# Reading the interface of a helicase minibinder

The starting design is an 86-residue minibinder with four helices, set against a DNA/RNA helicase domain-containing protein from Bacillales.

Target: MEETGNFNGWDKQAFEFKVLDTPQEVYVKVKEKNDEGYNARMLAGYAWDWTSQKQGNGNGEINDVKIPEHHFSMPWNARSLSTTWAIKADGINQIGCVHTSQGLEFDYVGIIIGNDLTYDNASGYLYADYSEYKDKMGKRGLKNDNEQLTELVKNVYKTLLSRGMKGCYVYCRDKKLEAYLKERLALVSGS

Starting design: SSVEMKEEIKEIKREMKRFLTNTNTNYSDDEVVDFLSEIIDVLNDADDEDDREFLQRALTRFMRIIVAFSDVDPKVVLRRLKRRFR

The predicted pose of the binder on its target:
């Protein structure tokens, strides 16, 4: 007798991956999981200038991540929480980065993808935007090497997604990327 | 045995971490199909409900993350898995 039943069931709700239409929806989902007792946090890559690195008191009073089209803003990588962000209650209101989440595992992650990554309908490939990628040191030498920049940016988001063990909720600022992810995830959801 | 299953799950955790934290997003269809097949094989032998839940989650998690941010063709991977575990 062939034991293949789990192949047919592997696409149940064992790992939740949802692409949501607004950053507020991502925050609400992450907050709900956190309130239910799960380890859940918000993450973002290097798509905004880190203004609070050198300004303010470092207590999360400056909202580095800004999405004006949705009236959404949150602090990113606040200095006062850098070592306690994952465990303190106030950490839910701070967006972590790849470094503050390094080596950590969460039950759920909410991921805000900025304009540093897009999808090009004409070529059918993901495409990084050099001017929108804000890690100046990390992109040094890549202004004319979009393939390497795109691999760098894709790897940032893959790494952020990997921090969620039970699920992830994703908002894409770029609508073409949103559609791309929804379509590719739908290909593996219906089994 | 329970000890052997726990060692297999530990190996899957290590391989999953290696795949997902690798700085390279160029995966071959073969290595993706082979790893997914390994998870399915271990899942088919698992008796413990917590082990089965972990393995079902690992399978779904790996496939969805890979589909999102790699060049792997999910239709090809799924077809090959269905043939292997028919």
């Amino acid at each position: 007798m062939e034991e293949t039943g789990n192949f047919n069931g592997w696409d149940k709700q064992a790992f939740e991956f949802k692409v949501l239409d607004t950053p507020q929806e991502v925050y609400v989902k992450v907050k709900e999981k956190n309130d239910e007792g799960y380890n859940a946090r918000m993450l973002a890559g290097y798509a905004w200038d880190w203004t609070s690195q050198k300004q303010g008191n470092g207590n999360g009073e400056i909202n580095d991540v800004k999405i004006p089209e949705h009236h959404f803003s949150m602090p990113w990588n606040a200095r006062s929480l850098s070592t306690t962000w994952a465990i303190k209650a106030d950490g839910i209101n701070q967006i972590g980065c790849v470094h503050t989440s390094q080596g950590l595992e969460f039950d759920y992650v909410g991921i805000i993808i900025g304009n540093d990554l897009t999808y090009d309908n004409a070529s059918g490939y993901l495409y990084a935007d050099y001017s929108e990628y804000k890690d100046k040191m990390g992109k040094r030498g890549l202004k004319n090497d979009n393939e390497q920049l795109t691999e760098l940016v894709k790897n940032v988001y893959k790494t952020l997604l990997s921090r969620g063990m039970k699920g992830c909720y994703v908002y894409c600022r770029d609508k073409k990327l949103e559609a791309y992810l929804k379509e590719r995830l739908a290909l593996v959801s219906g089994s | 045995s329970s000890v052997e299953m726990k060692e297999e799950i530990k190996e899957i955790k290590r391989e999953m971490k290696r795949f997902l934290t690798n700085t390279n997003t160029n995966y071959s269809d073969d290595e993706v199909v082979d790893f997914l097949s390994e998870i399915i094989d271990v899942l088919n032998d698992a008796d413990d409900e917590d082990d089965r839940e972990f393995l079902q989650r690992a399978l779904t998690r790996f496939m969805r993350i890979i589909v999102a941010f790699s060049d792997v063709d999910p239709k090809v991977v799924l077809r090959r898995l269905k043939r292997r575990f028919r």

The binder's third helix lies across the target's Trp10, Phe15, Phe17 and neighbouring helices. Its second and fourth helices meet target Phe7, while the end of its first helix and the following loop reach target Lys158.

Every structure and every effect on binding described here comes from computation rather than experiment. Each round makes replacements in the best binder so far, the incumbent, and is compared with it.

## The outer helices and the central helix

Round 1. Would Leu43→Ser/Lys82→Leu count as an affinity-maturing change?

Result: No, predicted affinity stays flat. Leu43, in helix 2, only grazes target Asn6, and serine makes no lasting contact. In helix 4, leucine rests against target Phe7 just as Lys82 does, suggesting that this contact needs only the hydrocarbon both supply.

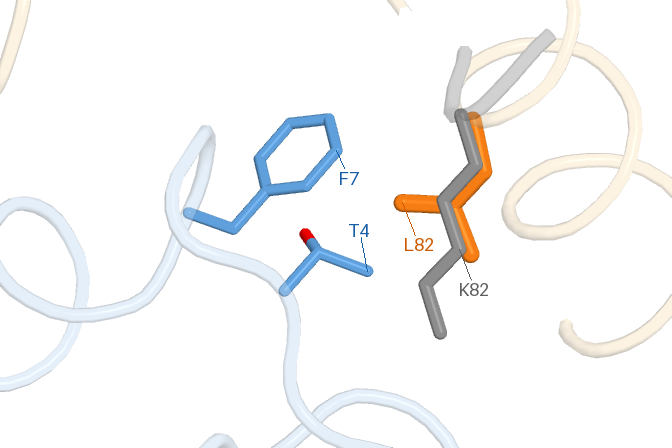
Lys82→Leu near target Thr4 and Phe7, with the old side chain gray, the new one orange and target residues blue. The close-ups each come from a single predicted structure, whose polar contacts are dashed; a bond that most other predictions lack is treated as absent in the text.

Round 2. In the model, does Arg61→Asn/Ile65→Val tighten or loosen the complex?

Result: It loosens the modelled complex. Arg61, in helix 3, lies against target Phe15 and Met165 and hydrogen-bonds to the backbone of target Ser162 and Gly164. The shorter asparagine merely touches Ser162. One turn along, position 65 trades target Leu161 for Lys158. The binder also moves, and its Thr25 loses its contacts. Arginine's lost reach is a plausible cause, though valine may contribute.

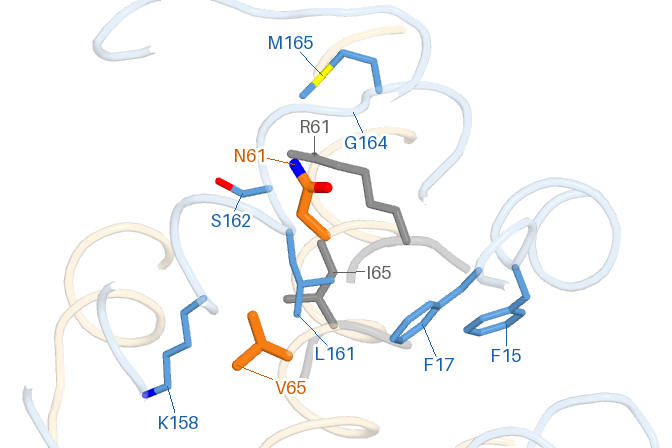
Arg61→Asn/Ile65→Val with target Phe15, Lys158, Leu161, Ser162, Gly164 and Met165.

Round 3. What do you predict Asn26→Ala/Leu43→His does to complex formation?

Result: It is predicted to leave complex formation unaffected. Alanine gives up a faint contact between loop residue Asn26 and target Glu151. His43 reaches target Trp10, but binder Met63 leaves that ring, and binder Leu81 and Lys82 leave target Phe7. Gains and losses may cancel, and the starting design remains the incumbent.

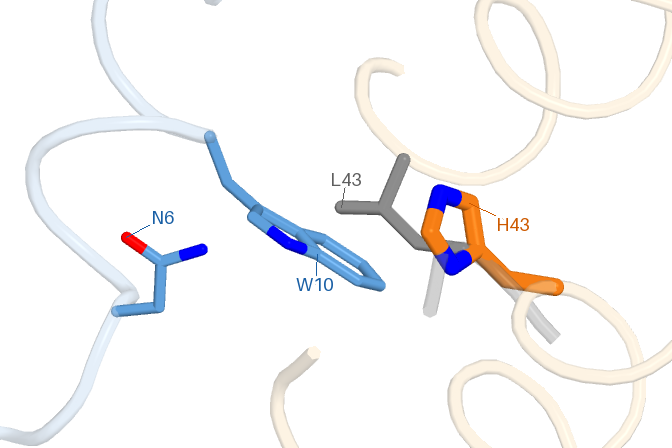
Leu43→His with target Asn6 and Trp10.

Round 4. Might Ile40→Ala/Met63→Asn make this a weaker binder?

Result: Yes, a weaker binder is predicted. Ile40, in helix 2, touches target Phe7, which alanine cannot reach. In helix 3, Asn63 keeps methionine's partners, target Trp10 and Val188, but offers them a polar amide. Either replacement could cost hydrophobic burial.

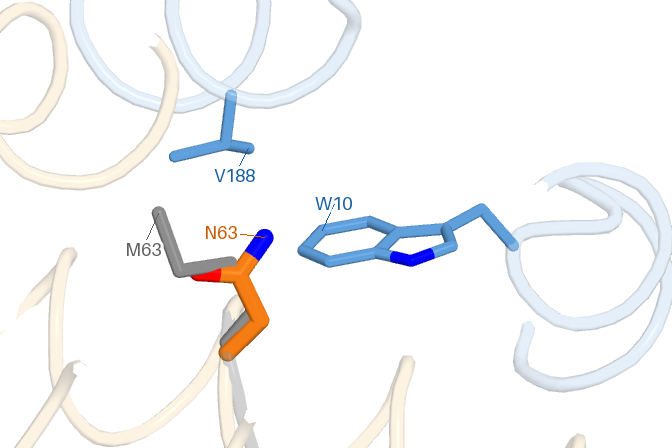
Met63→Asn with target Trp10 and Val188.

## Along the third helix

Round 5. Does Arg64→Met/Ser70→Thr bind more tightly or more loosely than the incumbent?

Result: More tightly, by prediction, and it becomes the incumbent. Arg64 hydrogen-bonds to the backbone of target Phe15 while lying against target Phe17 and Leu185. Methionine gives up the bond, keeps the latter contacts and adds target Val188. Thr70, in the following loop, retains serine's backbone bond to target Arg184. Binder Leu36, Val77 and Leu81 also gain contact with target Trp10. An uncharged chain probably suits the greasy patch at 64, although the pair is not separated.

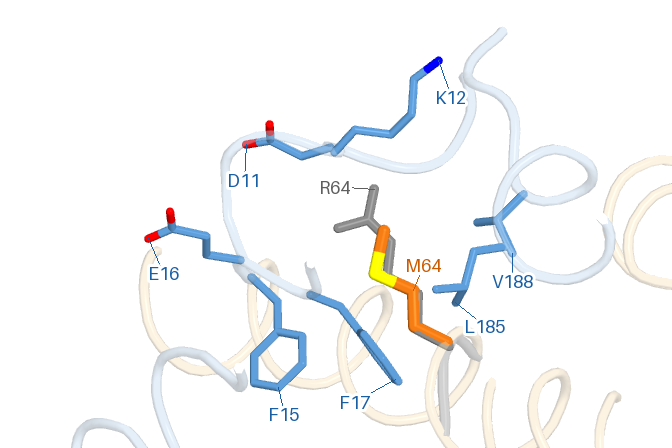
Arg64→Met with target Phe15, Phe17, Leu185 and Val188.

Round 6. True or false: Arg52→Pro/Arg57→Asp binds about as well as the incumbent?

Result: False; its predicted binding is far worse. Arg57 spans target Ala14, Phe15 and Lys166 and bonds to the backbone of Ala14, whereas aspartate only brushes Ala14. Position 52 has no stable target contact in either form, but proline lacks a backbone NH and could disturb helix 3. Both effects may be at work.

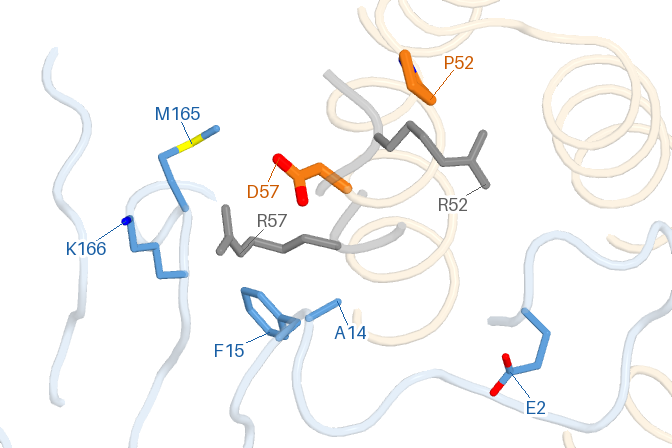
Arg52→Pro/Arg57→Asp with target Ala14, Phe15, Met165 and Lys166.

Round 7. Would Gln56→Asn/Ala68→Glu mature affinity?

Result: No, it erodes predicted affinity. Where Gln56 skims target Asp11 and Ala14, asparagine gains a hydrogen bond to the Asp11 backbone. Glu68 keeps alanine's contact with target Phe17 and adds Leu181, but brings a charge among nonpolar side chains. That probably costs more than the new contacts repay, and binder Thr70 also loses its bond to target Arg184.

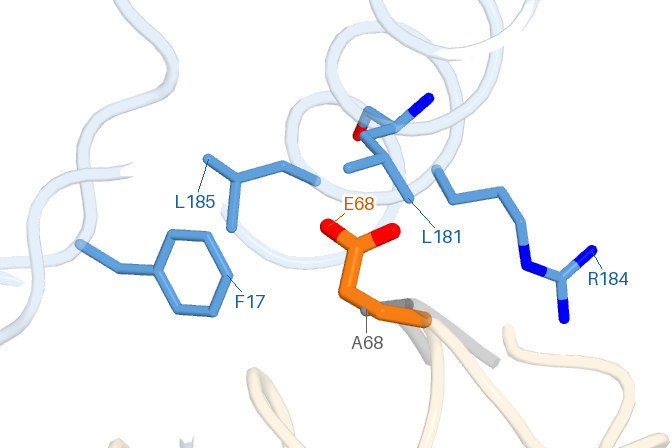
Ala68→Glu with target Phe17, Leu181, Arg184 and Leu185.

Round 8. Does Thr60→Asn/Met64→Ser tighten or loosen the modelled complex?

Result: The model has it loosening. Asn60 retains threonine's bond to the backbone of target Asp11 and adds one to Gly9, but leaves target Phe15. Ser64 touches target Phe15 and Phe17 while losing Leu185 and Val188. The Trp10 contacts gained in round 5 disappear too. The extra hydrogen bond seems a poor trade for nonpolar coverage.

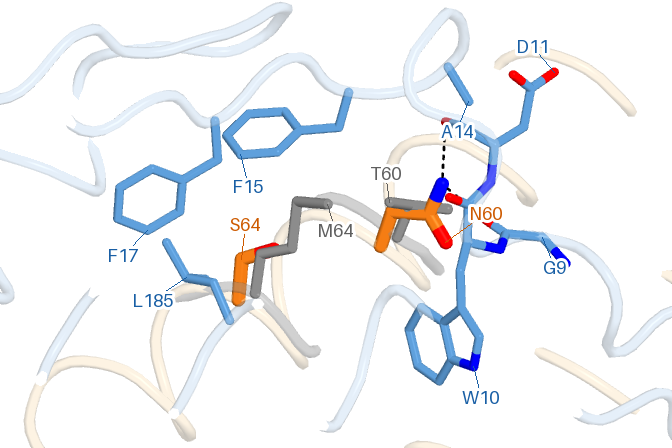
Thr60→Asn/Met64→Ser with target Gly9, Trp10, Asp11, Phe15, Phe17 and Leu185.

Round 9. How should Val67→Ser/Phe69→Met affect complex formation?

Result: Complex formation is predicted to be favoured, and this variant is the new incumbent. Near the end of helix 3, Ser67 gives up valine's nonpolar contacts with target Arg184 and Val188. It keeps its own backbone bond to Arg184 and adds a bond to that residue's backbone. Met69 meets the same target residues as phenylalanine: Leu117, Tyr157, Lys158 and Leu161. The added bond may help, as may methionine's flexibility, but neither replacement is tested alone.

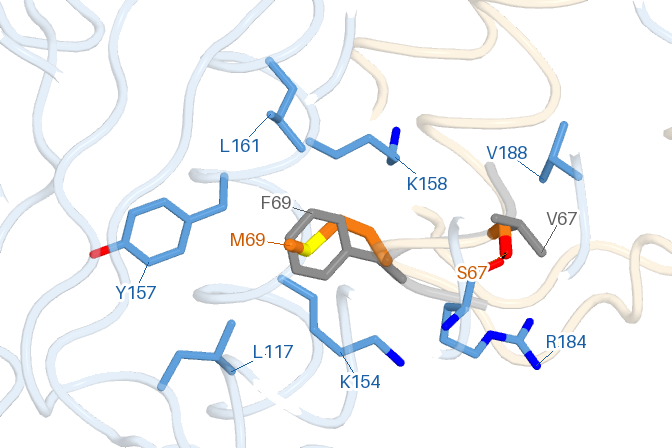
Val67→Ser/Phe69→Met with target Leu117, Tyr157, Lys158, Leu161, Arg184 and Val188.

## The central patch and its flanking loops

Round 10. Is Ala68→Val/Lys75→Arg a weaker binder?

Result: Not weaker, just equivalent in the prediction. Valine extends position 68 from target Phe17 to Leu181 and Leu185. In helix 4, Arg75 keeps lysine's charge and its contact with target Leu187. There appears to be room for valine, but no evident reward.

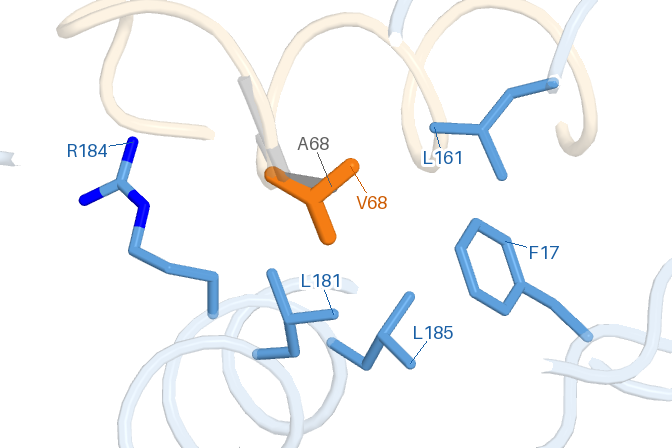
Ala68→Val with target Phe17, Leu181 and Leu185.

Round 11. Does Gln56→Ser/Ala68→Val hold the target more tightly or more loosely than the incumbent?

Result: Neither; it is expected to bind about as well. Ser56, like glutamine, only skirts the target around Asp11. Val68 again reaches target Leu181 and Leu185, now with a backbone bond to target Tyr180. Binder Ser67, however, loses its bond to the backbone of target Arg184, which may offset the gains.

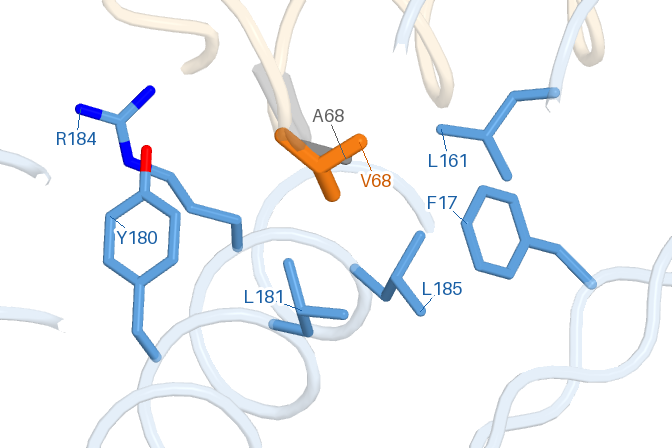
Ala68→Val with target Phe17, Tyr180, Leu181, Arg184 and Leu185.

Round 12. True or false: Leu20→Ile/Arg61→His and the incumbent bind about equally?

Result: False; the variant is predicted to bind worse. At the end of helix 1, isoleucine preserves Leu20's backbone bond to target Lys158 and its contact with Ser162. His61 keeps target Phe15 and bonds to the Leu161 backbone, but loses Met165 and the bonds to Ser162 and Gly164. The echo of round 2 points to arginine's length and hydrogen-bonding tip, without clearing isoleucine.

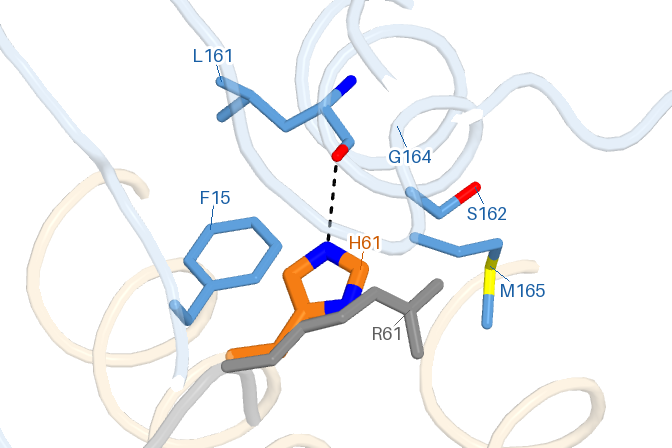
Arg61→His with target Phe15, Leu161, Ser162, Gly164 and Met165.

Round 13. Is Thr23→Pro/Ala68→Val an affinity-maturing change?

Result: No, computed affinity is level. Loop position 23 stays at the fringe of target Asn155 as either threonine or proline. Val68 once more adds target Leu181 and Leu185. With different partners, valine has now repeatedly added contacts without improving the prediction, so Ala68 stays.

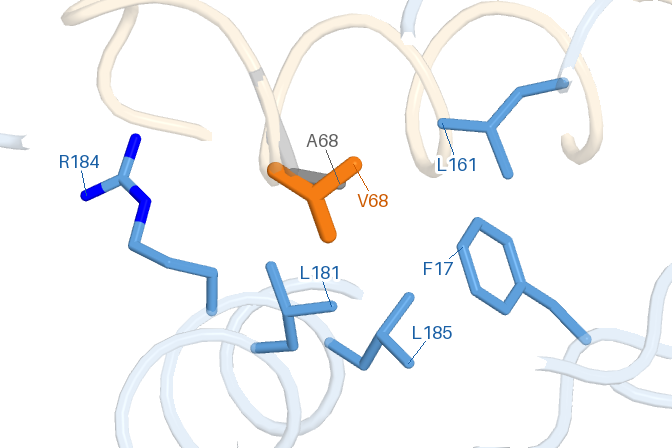
Ala68→Val with target Phe17, Leu161, Leu181 and Leu185.

Round 14. Is the modelled complex tighter or looser with Leu20→Glu/Arg52→Glu?

Result: It is looser in the model. Glu20 still touches target Ser162, but loses leucine's backbone bond to target Lys158 and sits near the like-charged target Glu105. Binder Tyr27 also loses its bond to Lys158. Position 52 remains clear of the target, so repulsion and a disturbed hold on Lys158 are the likelier causes, though an indirect effect of Glu52 is possible.

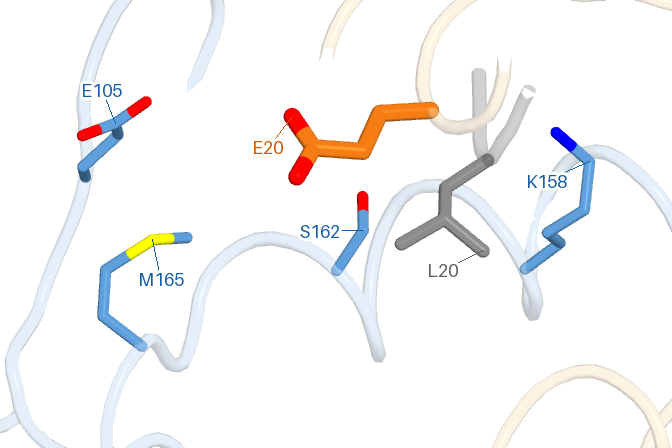
Leu20→Glu with target Glu105, Lys158, Ser162 and Met165.

Round 15. What is your prediction for complex formation with Asn22→Gly/Gln56→Ser?

Result: It is predicted to be unaffected. In the loop after helix 1, Gly22 keeps asparagine's backbone bond to target Lys158 but loses the one to Asn155. Ser56 now bonds to the backbone of target Gly9 and Asp11 and touches Trp10. As in round 11, serine here accompanies no net gain, and the incumbent stands.

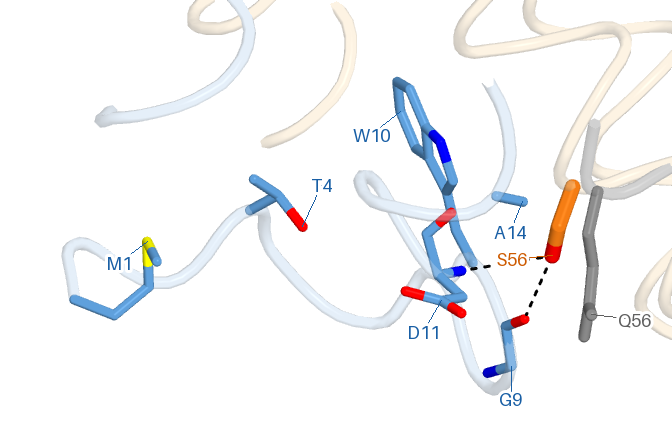
Gln56→Ser with target Gly9, Trp10, Asp11 and Ala14.

## The whole interface

The best design is the round 9 variant, carrying Arg64→Met/Val67→Ser/Phe69→Met/Ser70→Thr. It is predicted to bind far better than the start, and its interface is modelled with confidence.

Final design: SSVEMKEEIKEIKREMKRFLTNTNTNYSDDEVVDFLSEIIDVLNDADDEDDREFLQRALTRFMMIISAMTDVDPKVVLRRLKRRFR

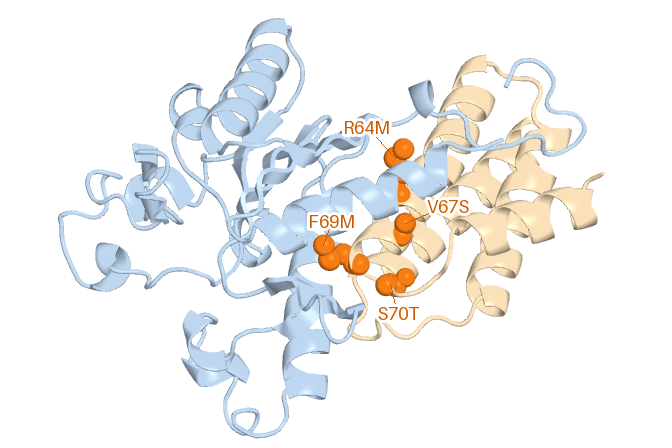
The final complex, with the target pale blue, the binder pale orange and the side chains that differ from the start as orange spheres.

What does this target want from a binder? Since the replacements come in pairs, each preference is an inference. The predictions favour a nonpolar centre, with methionine at 64 against target Phe17, Leu185 and Val188, methionine at 69 against target Leu117, Tyr157 and Leu161, and alanine or valine at 68. Hydrophobic Ile40 and Met63 cover target Phe7 and Trp10.

Around that centre, they favour long arginines at 57 and 61 beside target Phe15, and threonine at 60. Serine at 67 and the backbone of the following loop hold target Arg184, while the Leu20 backbone and Tyr27 hold target Lys158. Binder positions 23, 26, 43, 75 and 82 appear tolerant of the replacements tried.

The predictions argue against shortening Arg57 or Arg61, placing small polar residues at 63 or 64, putting glutamate at 20 or 68, and possibly introducing proline into helix 3. They favour chemistry that matches the target surface over simply adding contacts.